The target is acylphosphatase from Halobacillus: MPRKHLVFHGRVQGVGFRATAQSLAKQHSLTGWVKNKEDGTVELEAEGDDQALQSFYEEIKDGPSPFIKIETIDEQHYEDEKGHRKFKVLY

The starting antibody Fv, with heavy (H:) and light (L:) chains each numbered sequentially: VH: QVQLVQSGAEVKKPGASVKVSCKAFGYTSLVFTMHWVRQAPGQGLEWVGWIFYLFGETRYAQKFQGRVTMTRDTSISTAYMELSRLRSDDTAVYYCARDKPSGGMGMDSWGQGTMVTVSS VL: DIQMTQSPSSVSASVGDRVTIACQASQYVDNKLNWYQQRPGKAPQLLIYKASNLQSGVPSRFSGSGSGTDFTLTINSLQPEDFATYYCQQGDSLRLTFGGGTKLEIK

Computed backbone of the complex, before any changes:
């Protein structure tokens, strides 16, 4: 199953991003993780069905809440999975 | 298909409050924005406010600030709008409407509307 | 707040005609402009989102265009079921606003 690695830039920390992303990922039956980075970005990895990954990505790009401001996303797409069993918030 | 079912019509006196409910069926996500929109008889649509359902954060139209409160109960898939200190010009049909999480991306599901009549 | 001005306020047309409805925002709203149809006695329904995207289930005779401040809804080959009121709505600010509406009457 394919996997995406994403780094979100903008007003993305302290605004509920990680909890919102976890809820969205679970809605699409995706596994992986999300965490805040020390540089102020949010890092996320998701794996699952290709269409589910694309739908999740488009929903997050559109803004996962009224209060989160995504300016840019660094995206990497992989054809192989790491075998994540759930979608976790990491610290 | 998501369906939004609203509470029944209300008749109120000036100065009272009204609380309208909006229950979602066929939808399991908490990540969405719910709007409240009203329409006075023979008039256009007027946005009252929104609630980000996951966290319960709100924004209200300026004219309703201080008189409206929007809440939700995630355990029963229901959103609420309460309007206080009612006046005769609050007489309208009140709709709930669902939007994508960011809001402003198009209200793609609407409740059937709740008529609120304010008369002495 | 961003004011939305619709024109005309009403229009009469025949089945088969092409009808255009204009919407102007008082401030730049990029492409964050949505169109709704409301039949008498019914809740509104989304037609067009983000200026030009057709909502699922909406007939292809409906289209939207514009960006910035000036937007247009077009109905090609008007049908009897298109008798309704049409509203634009900006979604760019934290406080959303609707246009005043355009009532479409069929001759």
């Amino acid at each position: 199953m394919p996997r995406k690695h994403l780094v979100f830039h903008g007003r993305v920390q302290g605004v509920g991003f990680r909890a919102t992303a976890q809820s969205l990922a679970k809605q699409h039956s995706l596994t992986g993780w999300v965490k805040n980075k020390e540089d102020g970005t949010v890092e996320l990895e998701a794996e699952g069905d290709d269409q589910a990954l694309q739908s999740f990505y488009e929903e997050i790009k559109d803004g996962p809440s009224p209060f989160i401001k995504i300016e840019t996303i660094d995206e990497q797409h992989y054809e192989d999975e790491k075998g994540h069993r759930k979608f976790k918030v990491l610290y | 298909q998501v369906q939004l079912v609203q509470s029944g019509a209300e008749v109120k006196k000036p100065g009272a409050s009204v609380k309208v409910s909006c229950k979602a069926f066929g939808y399991t996500s908490l990540v969405f924005t719910m709007h409240w929109v009203r329409q006075a008889p023979g008039q256009g649509l007027e946005w009252v406010g929104w609630i980000f359902y996951l966290f319960g954060e709100t924004r209200y139209a300026q004219k309703f600030q201080g008189r409206v409160t929007m809440t939700r109960d995630t355990s029963i898939s229901t959103a609420y709008m309460e309007l206080s200190r009612l006046r005769s010009d609050d007489t309208a049909v009140y709709y709930c409407a669902r939007d994508k999480p960011s809001g402003g991306m198009g209200m793609d599901s609407w409740g059937q509307g709740t008529m609120v009549t304010v008369s002495s | 707040d961003i004011q939305m001005t619709q024109s005309p306020s009403s229009v009469s047309a025949s089945v088969g005609d092409r009808v255009t409805i204009a919407c102007q925002a008082s401030q730049y709203v990029d492409n964050k402009l949505n169109w709704y149809q409301q039949r008498p006695g019914k809740a509104p329904q989304l037609l067009i989102y983000k200026a030009s995207n057709l909502q699922s289930g909406v007939p292809s005779r409906f289209s939207g265009s514009g960006s910035g401040t000036d937007f247009t809804l077009t109905i090609n080959s008007l049908q009897p079921e298109d008798f309704a009121t049409y509203y634009c709505q900006q979604g760019d600010s934290l406080r959303l606003t609707f246009g005043g509406g355009t009532k479409l009457e069929i001759k």

All structures and effects on binding described here are computed predictions, not laboratory measurements.

## Mutant 1: L:Asp92

What happens on swapping L:aspartate 92 to tyrosine in CDR-L3? The swap is expected to help, and it is kept. Neither residue holds a steady target contact, but H:Trp50 now meets target Phe67, and L:Leu94 meets target Pro66. The benefit may therefore come indirectly, through a better fit against this target loop.

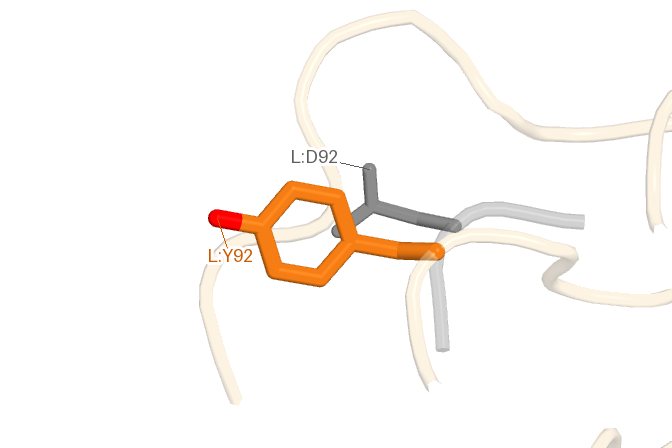
L:aspartate 92 to tyrosine, with the old side chain gray and the new orange; target residues, blue elsewhere, are too distant to appear. In every panel, a dashed line is a polar contact in that particular model; the text goes by what most predictions agree on, which may be fewer bonds.

## Mutant 2: H:Val31

How does trimming H:valine 31 to alanine in CDR-H1 play out? It is expected to hurt badly, so valine stays. Valine rests against Ser23 and Leu24 on a target helix, whereas the mutant cannot be placed reliably on the target. Alanine is probably too small to supply that packing.

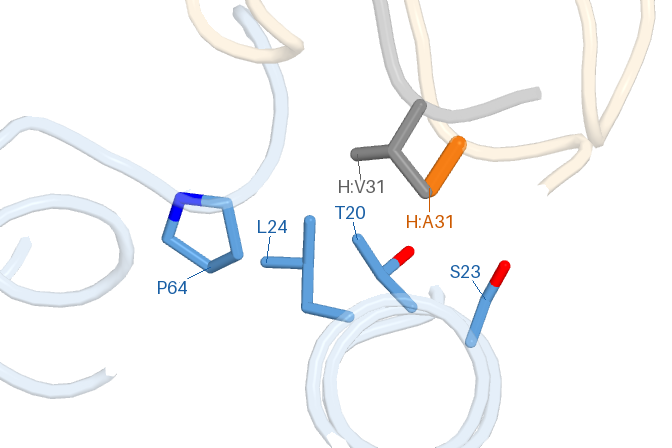
H:valine 31 to alanine, beside target Thr20, Ser23, Leu24 and Pro64.

## Mutant 3: H:Pro101

Does changing H:proline 101 to serine in CDR-H3 matter? Little difference is expected, and proline remains. Its ring lies against target Pro64, while serine only grazes target Asp62 and Gly63. A new backbone hydrogen bond between L:Tyr92 and target Lys69 may offset the lost packing.

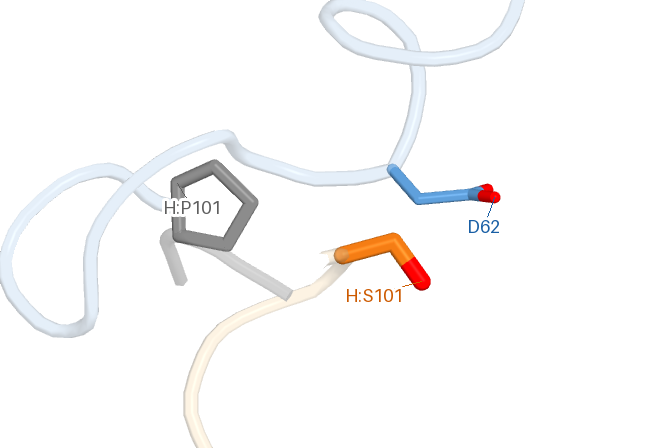
H:proline 101 to serine near target Asp62, with the old binder overlaid on the new pose.

## Mutant 4: H:Ser29

What comes of swapping H:serine 29 to glycine in CDR-H1? This is expected to help, giving the best design so far. Serine donates or accepts a hydrogen bond with target Gln27, which glycine merely brushes. The contacts do not explain the gain, though glycine's backbone freedom might let the loop settle more comfortably.

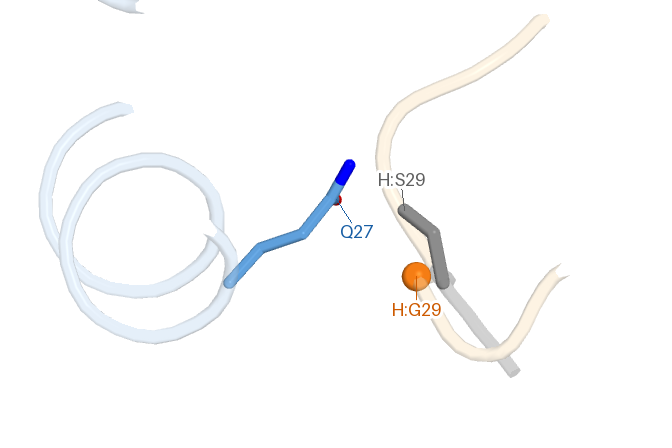
H:serine 29 to glycine, beside target Gln27.

## Mutant 5: H:Ser102

And the same swap in CDR-H3, H:serine 102 to glycine? Predicted binding stays about level, so serine is retained. Serine skims target Glu58, Glu59, Asp62 and Gly63. Glycine forms a hydrogen bond between its backbone and that of Glu59, but the cost of ordering a more flexible loop may cancel any benefit.

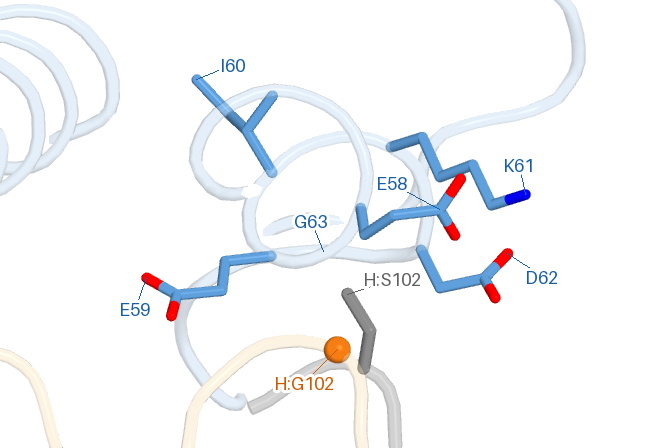
H:serine 102 to glycine, along target Glu58 through Gly63.

## Mutant 6: H:Val31

What does enlarging H:valine 31 to tyrosine do? It is expected to hurt severely and is dropped. In the best design so far, valine nestles among target Thr20, Ser23, Leu24 and Pro64, between helix and loop. With tyrosine, no dependable binding pose emerges, suggesting that the ring is too bulky for this space.

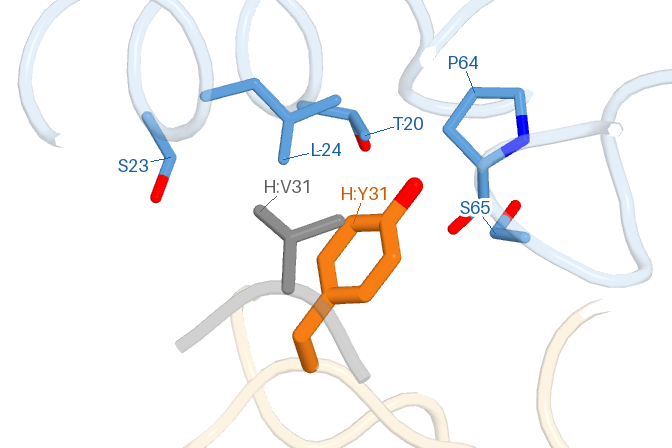
H:valine 31 to tyrosine, among target Thr20, Ser23, Leu24, Pro64 and Ser65.

## Mutant 7: H:Ser102

How does a stiffer backbone fare, with H:serine 102 to proline? The expected effect is neutral, and the swap is set aside. Proline replaces serine's glancing contacts with packing against target Glu59 and Pro64. H:Lys100 also gains a salt bridge to Glu59, and L:Leu94 reaches target Phe67. Added contacts alone do not guarantee a better design.

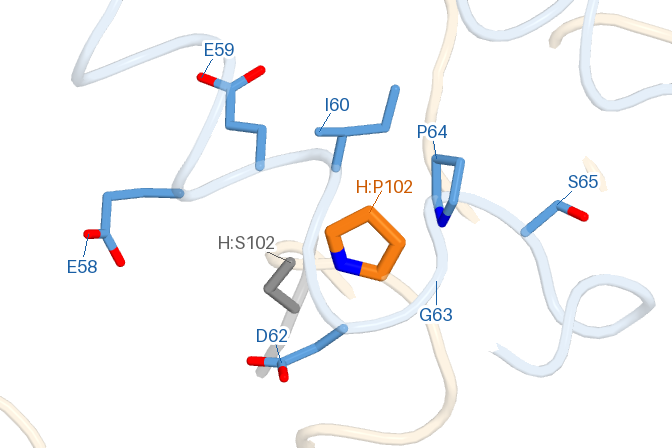
H:serine 102 to proline, near target Glu59, Asp62, Gly63 and Pro64.

## Mutant 8: H:Thr33

What follows from changing H:threonine 33 to isoleucine in CDR-H1? The swap is expected to hurt, so threonine stays. Isoleucine presses against target Pro66, which threonine only skirts. However, H:Phe52 and H:Met105 lose their packing on that proline, and H:Pro101 leaves target Glu59. The larger side chain seems to displace its neighbours.

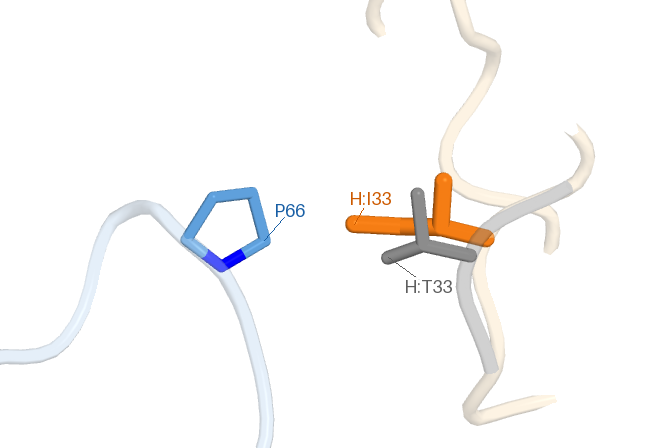
H:threonine 33 to isoleucine, beside target Pro66.

## Mutant 9: H:Val31

Where does swapping H:valine 31 to methionine, a flexible hydrophobic residue, lead? It is expected to hurt greatly, and valine is kept. Methionine retains target Thr20 and Leu24 and reaches Gln27, but gives up Ser23 and Pro64. CDR-H3 trades contacts with target Glu59 and Pro66 for Gly63 and Pro64, while H:Tyr27 loses Gln27. Shape apparently matters here as well as hydrophobicity.

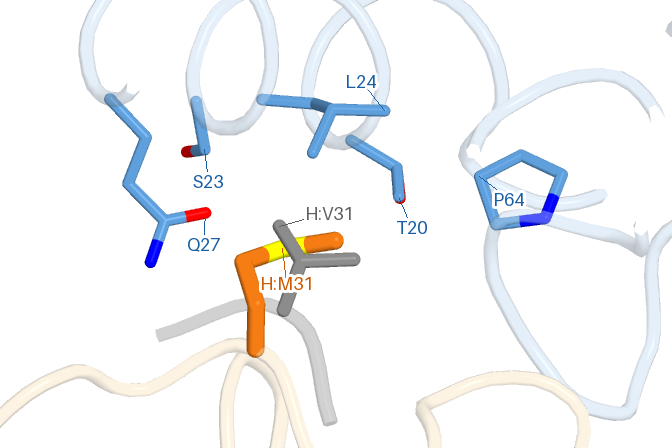
H:valine 31 to methionine, among target Thr20, Ser23, Leu24, Gln27 and Pro64.

## Mutant 10: H:Phe52

What is the effect of adding a hydroxyl in CDR-H2, with H:phenylalanine 52 to tyrosine? Expected to hurt, this swap is left behind. Tyrosine preserves the packing on target Ser65 and Pro66, adds Phe67 and hydrogen-bonds to the backbone of Pro64. CDR-H3 gains contacts too, but H:Val31 loses Pro64. That disturbance, or the cost of burying a polar group, may outweigh the additions.

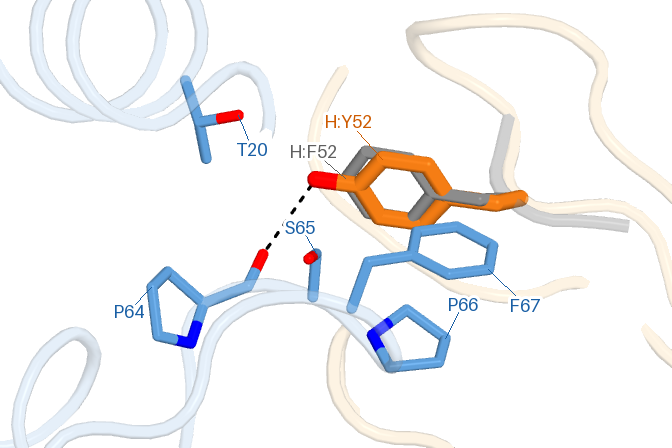
H:phenylalanine 52 to tyrosine, near target Thr20 and Pro64 through Phe67.

## Mutant 11: H:Val31

How is a charge received, with H:valine 31 to aspartate? It is expected to hurt a great deal, so valine again remains. The mutant has no trustworthy placement on the target. Aspartate is near valine in size, but stripping water from a carboxylate beside target Leu24 and Pro64 is probably costly.

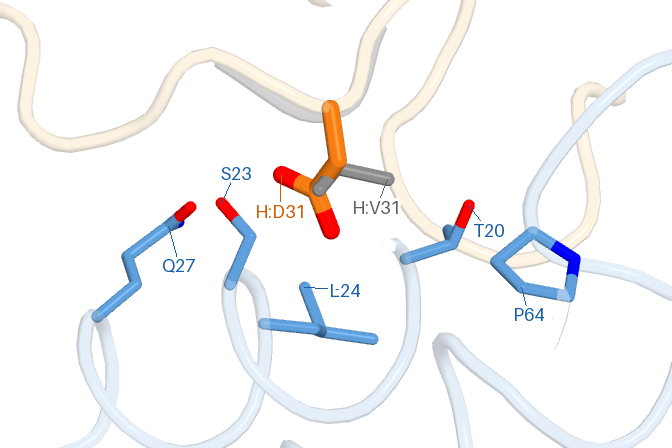
H:valine 31 to aspartate, overlaid on the earlier design's pose near target Thr20, Ser23, Leu24, Gln27 and Pro64.

## Mutant 12: H:Phe55

What about H:phenylalanine 55 to aspartate in CDR-H2? This swap is expected to hurt and is not adopted. Phenylalanine covers target Gly16 and Ala19, small residues that leave room for a flat ring. Aspartate makes no lasting contact, which likely accounts for the decline. Elsewhere, L:Leu94 gains target Phe67 and H:Pro101 loses target Glu59.

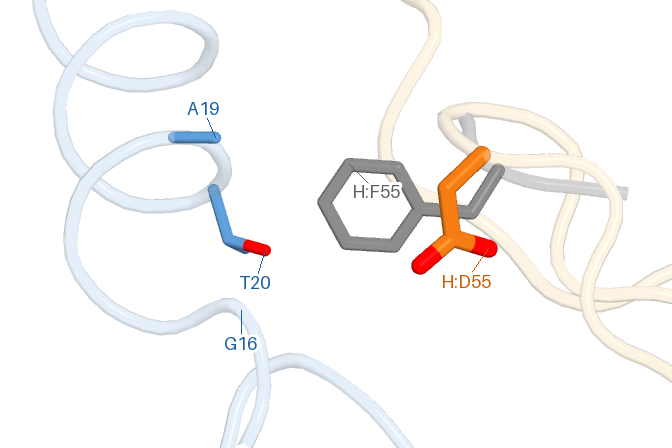
H:phenylalanine 55 to aspartate, beside target Gly16, Ala19 and Thr20.

## Mutant 13: H:Leu54

Next door, how does H:leucine 54 to tyrosine turn out? It is expected to hurt sharply, leaving leucine in place. Both side chains lie against target Thr20 and Ser23, but with tyrosine, H:Val31 loses target Pro64 and H:Phe55 loses target Ala19. The larger ring may wedge these neighbours out of position.

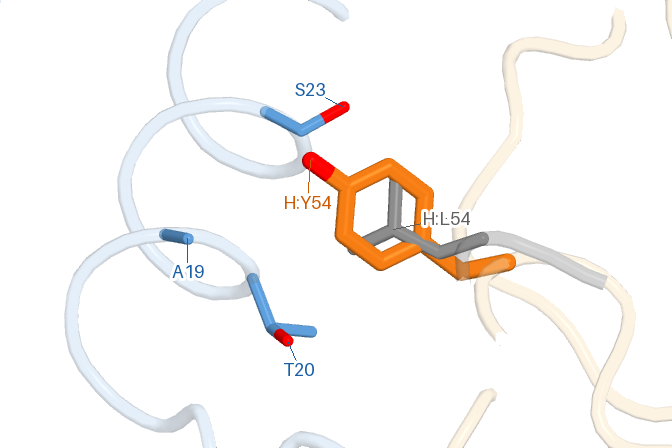
H:leucine 54 to tyrosine, beside target Ala19, Thr20 and Ser23.

## Mutant 14: H:Asp99

What does removing a charge from CDR-H3, with H:aspartate 99 to alanine, bring? It is expected to help, and this mutant becomes the best design so far. Neither residue steadily touches the target. Yet H:Lys100 gains a salt bridge with target Glu59, and H:Pro101 moves from Glu59 onto target Pro64 and Ser65. Removing the carboxylate may free the lysine or ease repulsion from this acidic part of the target.

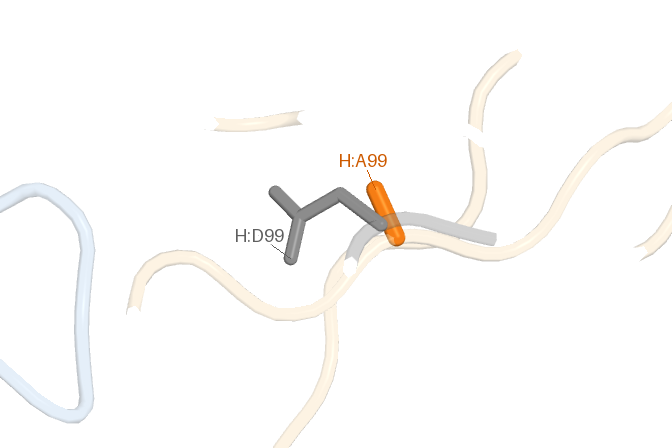
H:aspartate 99 to alanine, with no target residue near enough to draw.

## Mutant 15: H:Tyr27

Does swapping H:tyrosine 27 to valine in CDR-H1 make a difference? Hardly any is expected, and tyrosine stays. Its ring leans on target Gln27, while the shorter valine finds no consistent partner. This contact appears to contribute little.

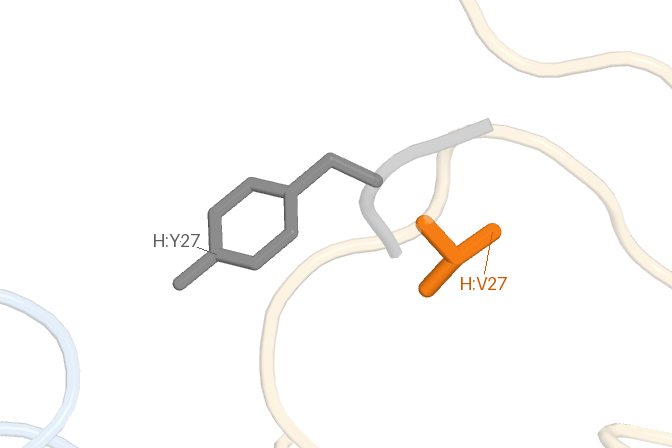
H:tyrosine 27 to valine, with the old binder overlaid on the new pose and no target residue in range.

## Mutant 16: L:Asp30

What results from changing L:aspartate 30 to serine in CDR-L1? It is expected neither to help nor to hurt, so aspartate is retained. Neither side chain engages the target steadily, and the other contacts hold, suggesting that this charge matters little.

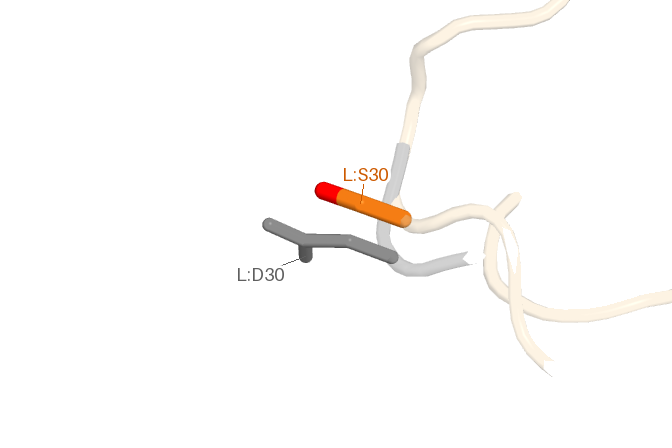
L:aspartate 30 to serine, with no target residue close enough to show.

## The resulting design

The best design overall is mutant 14, which combines L:aspartate 92 to tyrosine, H:serine 29 to glycine and H:aspartate 99 to alanine. Its interface is modelled with confidence, and it is predicted to bind far better than the start.

Its sequence: VH: QVQLVQSGAEVKKPGASVKVSCKAFGYTGLVFTMHWVRQAPGQGLEWVGWIFYLFGETRYAQKFQGRVTMTRDTSISTAYMELSRLRSDDTAVYYCARAKPSGGMGMDSWGQGTMVTVSS VL: DIQMTQSPSSVSASVGDRVTIACQASQYVDNKLNWYQQRPGKAPQLLIYKASNLQSGVPSRFSGSGSGTDFTLTINSLQPEDFATYYCQQGYSLRLTFGGGTKLEIK

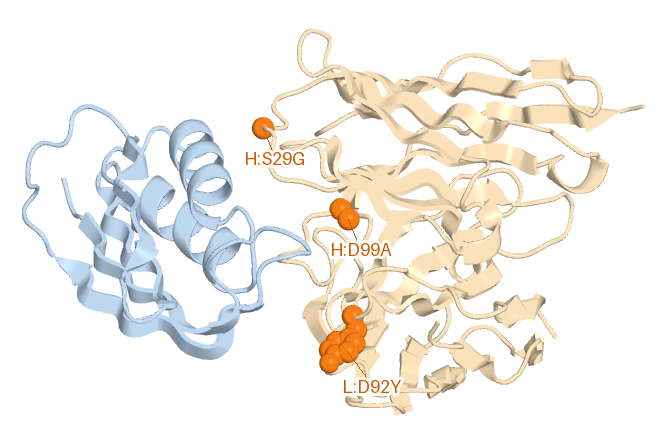
The final complex, with the target pale blue, the binder pale orange and side chains that differ from the start as orange spheres.

The predictions favor closely fitted hydrophobic side chains against the target's helix around Thr20 to Leu24 and its loop from Pro64 to Phe67. H:Val31 sits between them and suits a compact, branched, nonpolar residue. H:Leu54 favors a medium aliphatic side chain on the helix, and H:Phe55 a ring over target Gly16 and Ala19. Around target Pro66, H:Phe52 does better without a hydroxyl and H:Thr33 without extra bulk, alongside H:Trp50, H:Pro101, H:Met105 and L:Leu94.

At the target's acidic edge, H:Lys100 pairs with Glu59 and L:Lys50 with Asp62. Behind the direct contacts, the predictions favor flexible H:Gly29 and uncharged H:Ala99 and L:Tyr92, while H:Tyr27, H:Pro101, H:Ser102 and L:Asp30 tolerate the swaps tried. They argue against resizing H:Val31, enlarging H:Leu54, putting aspartate on the hydrophobic patches, or gaining a contact at the expense of the central packing.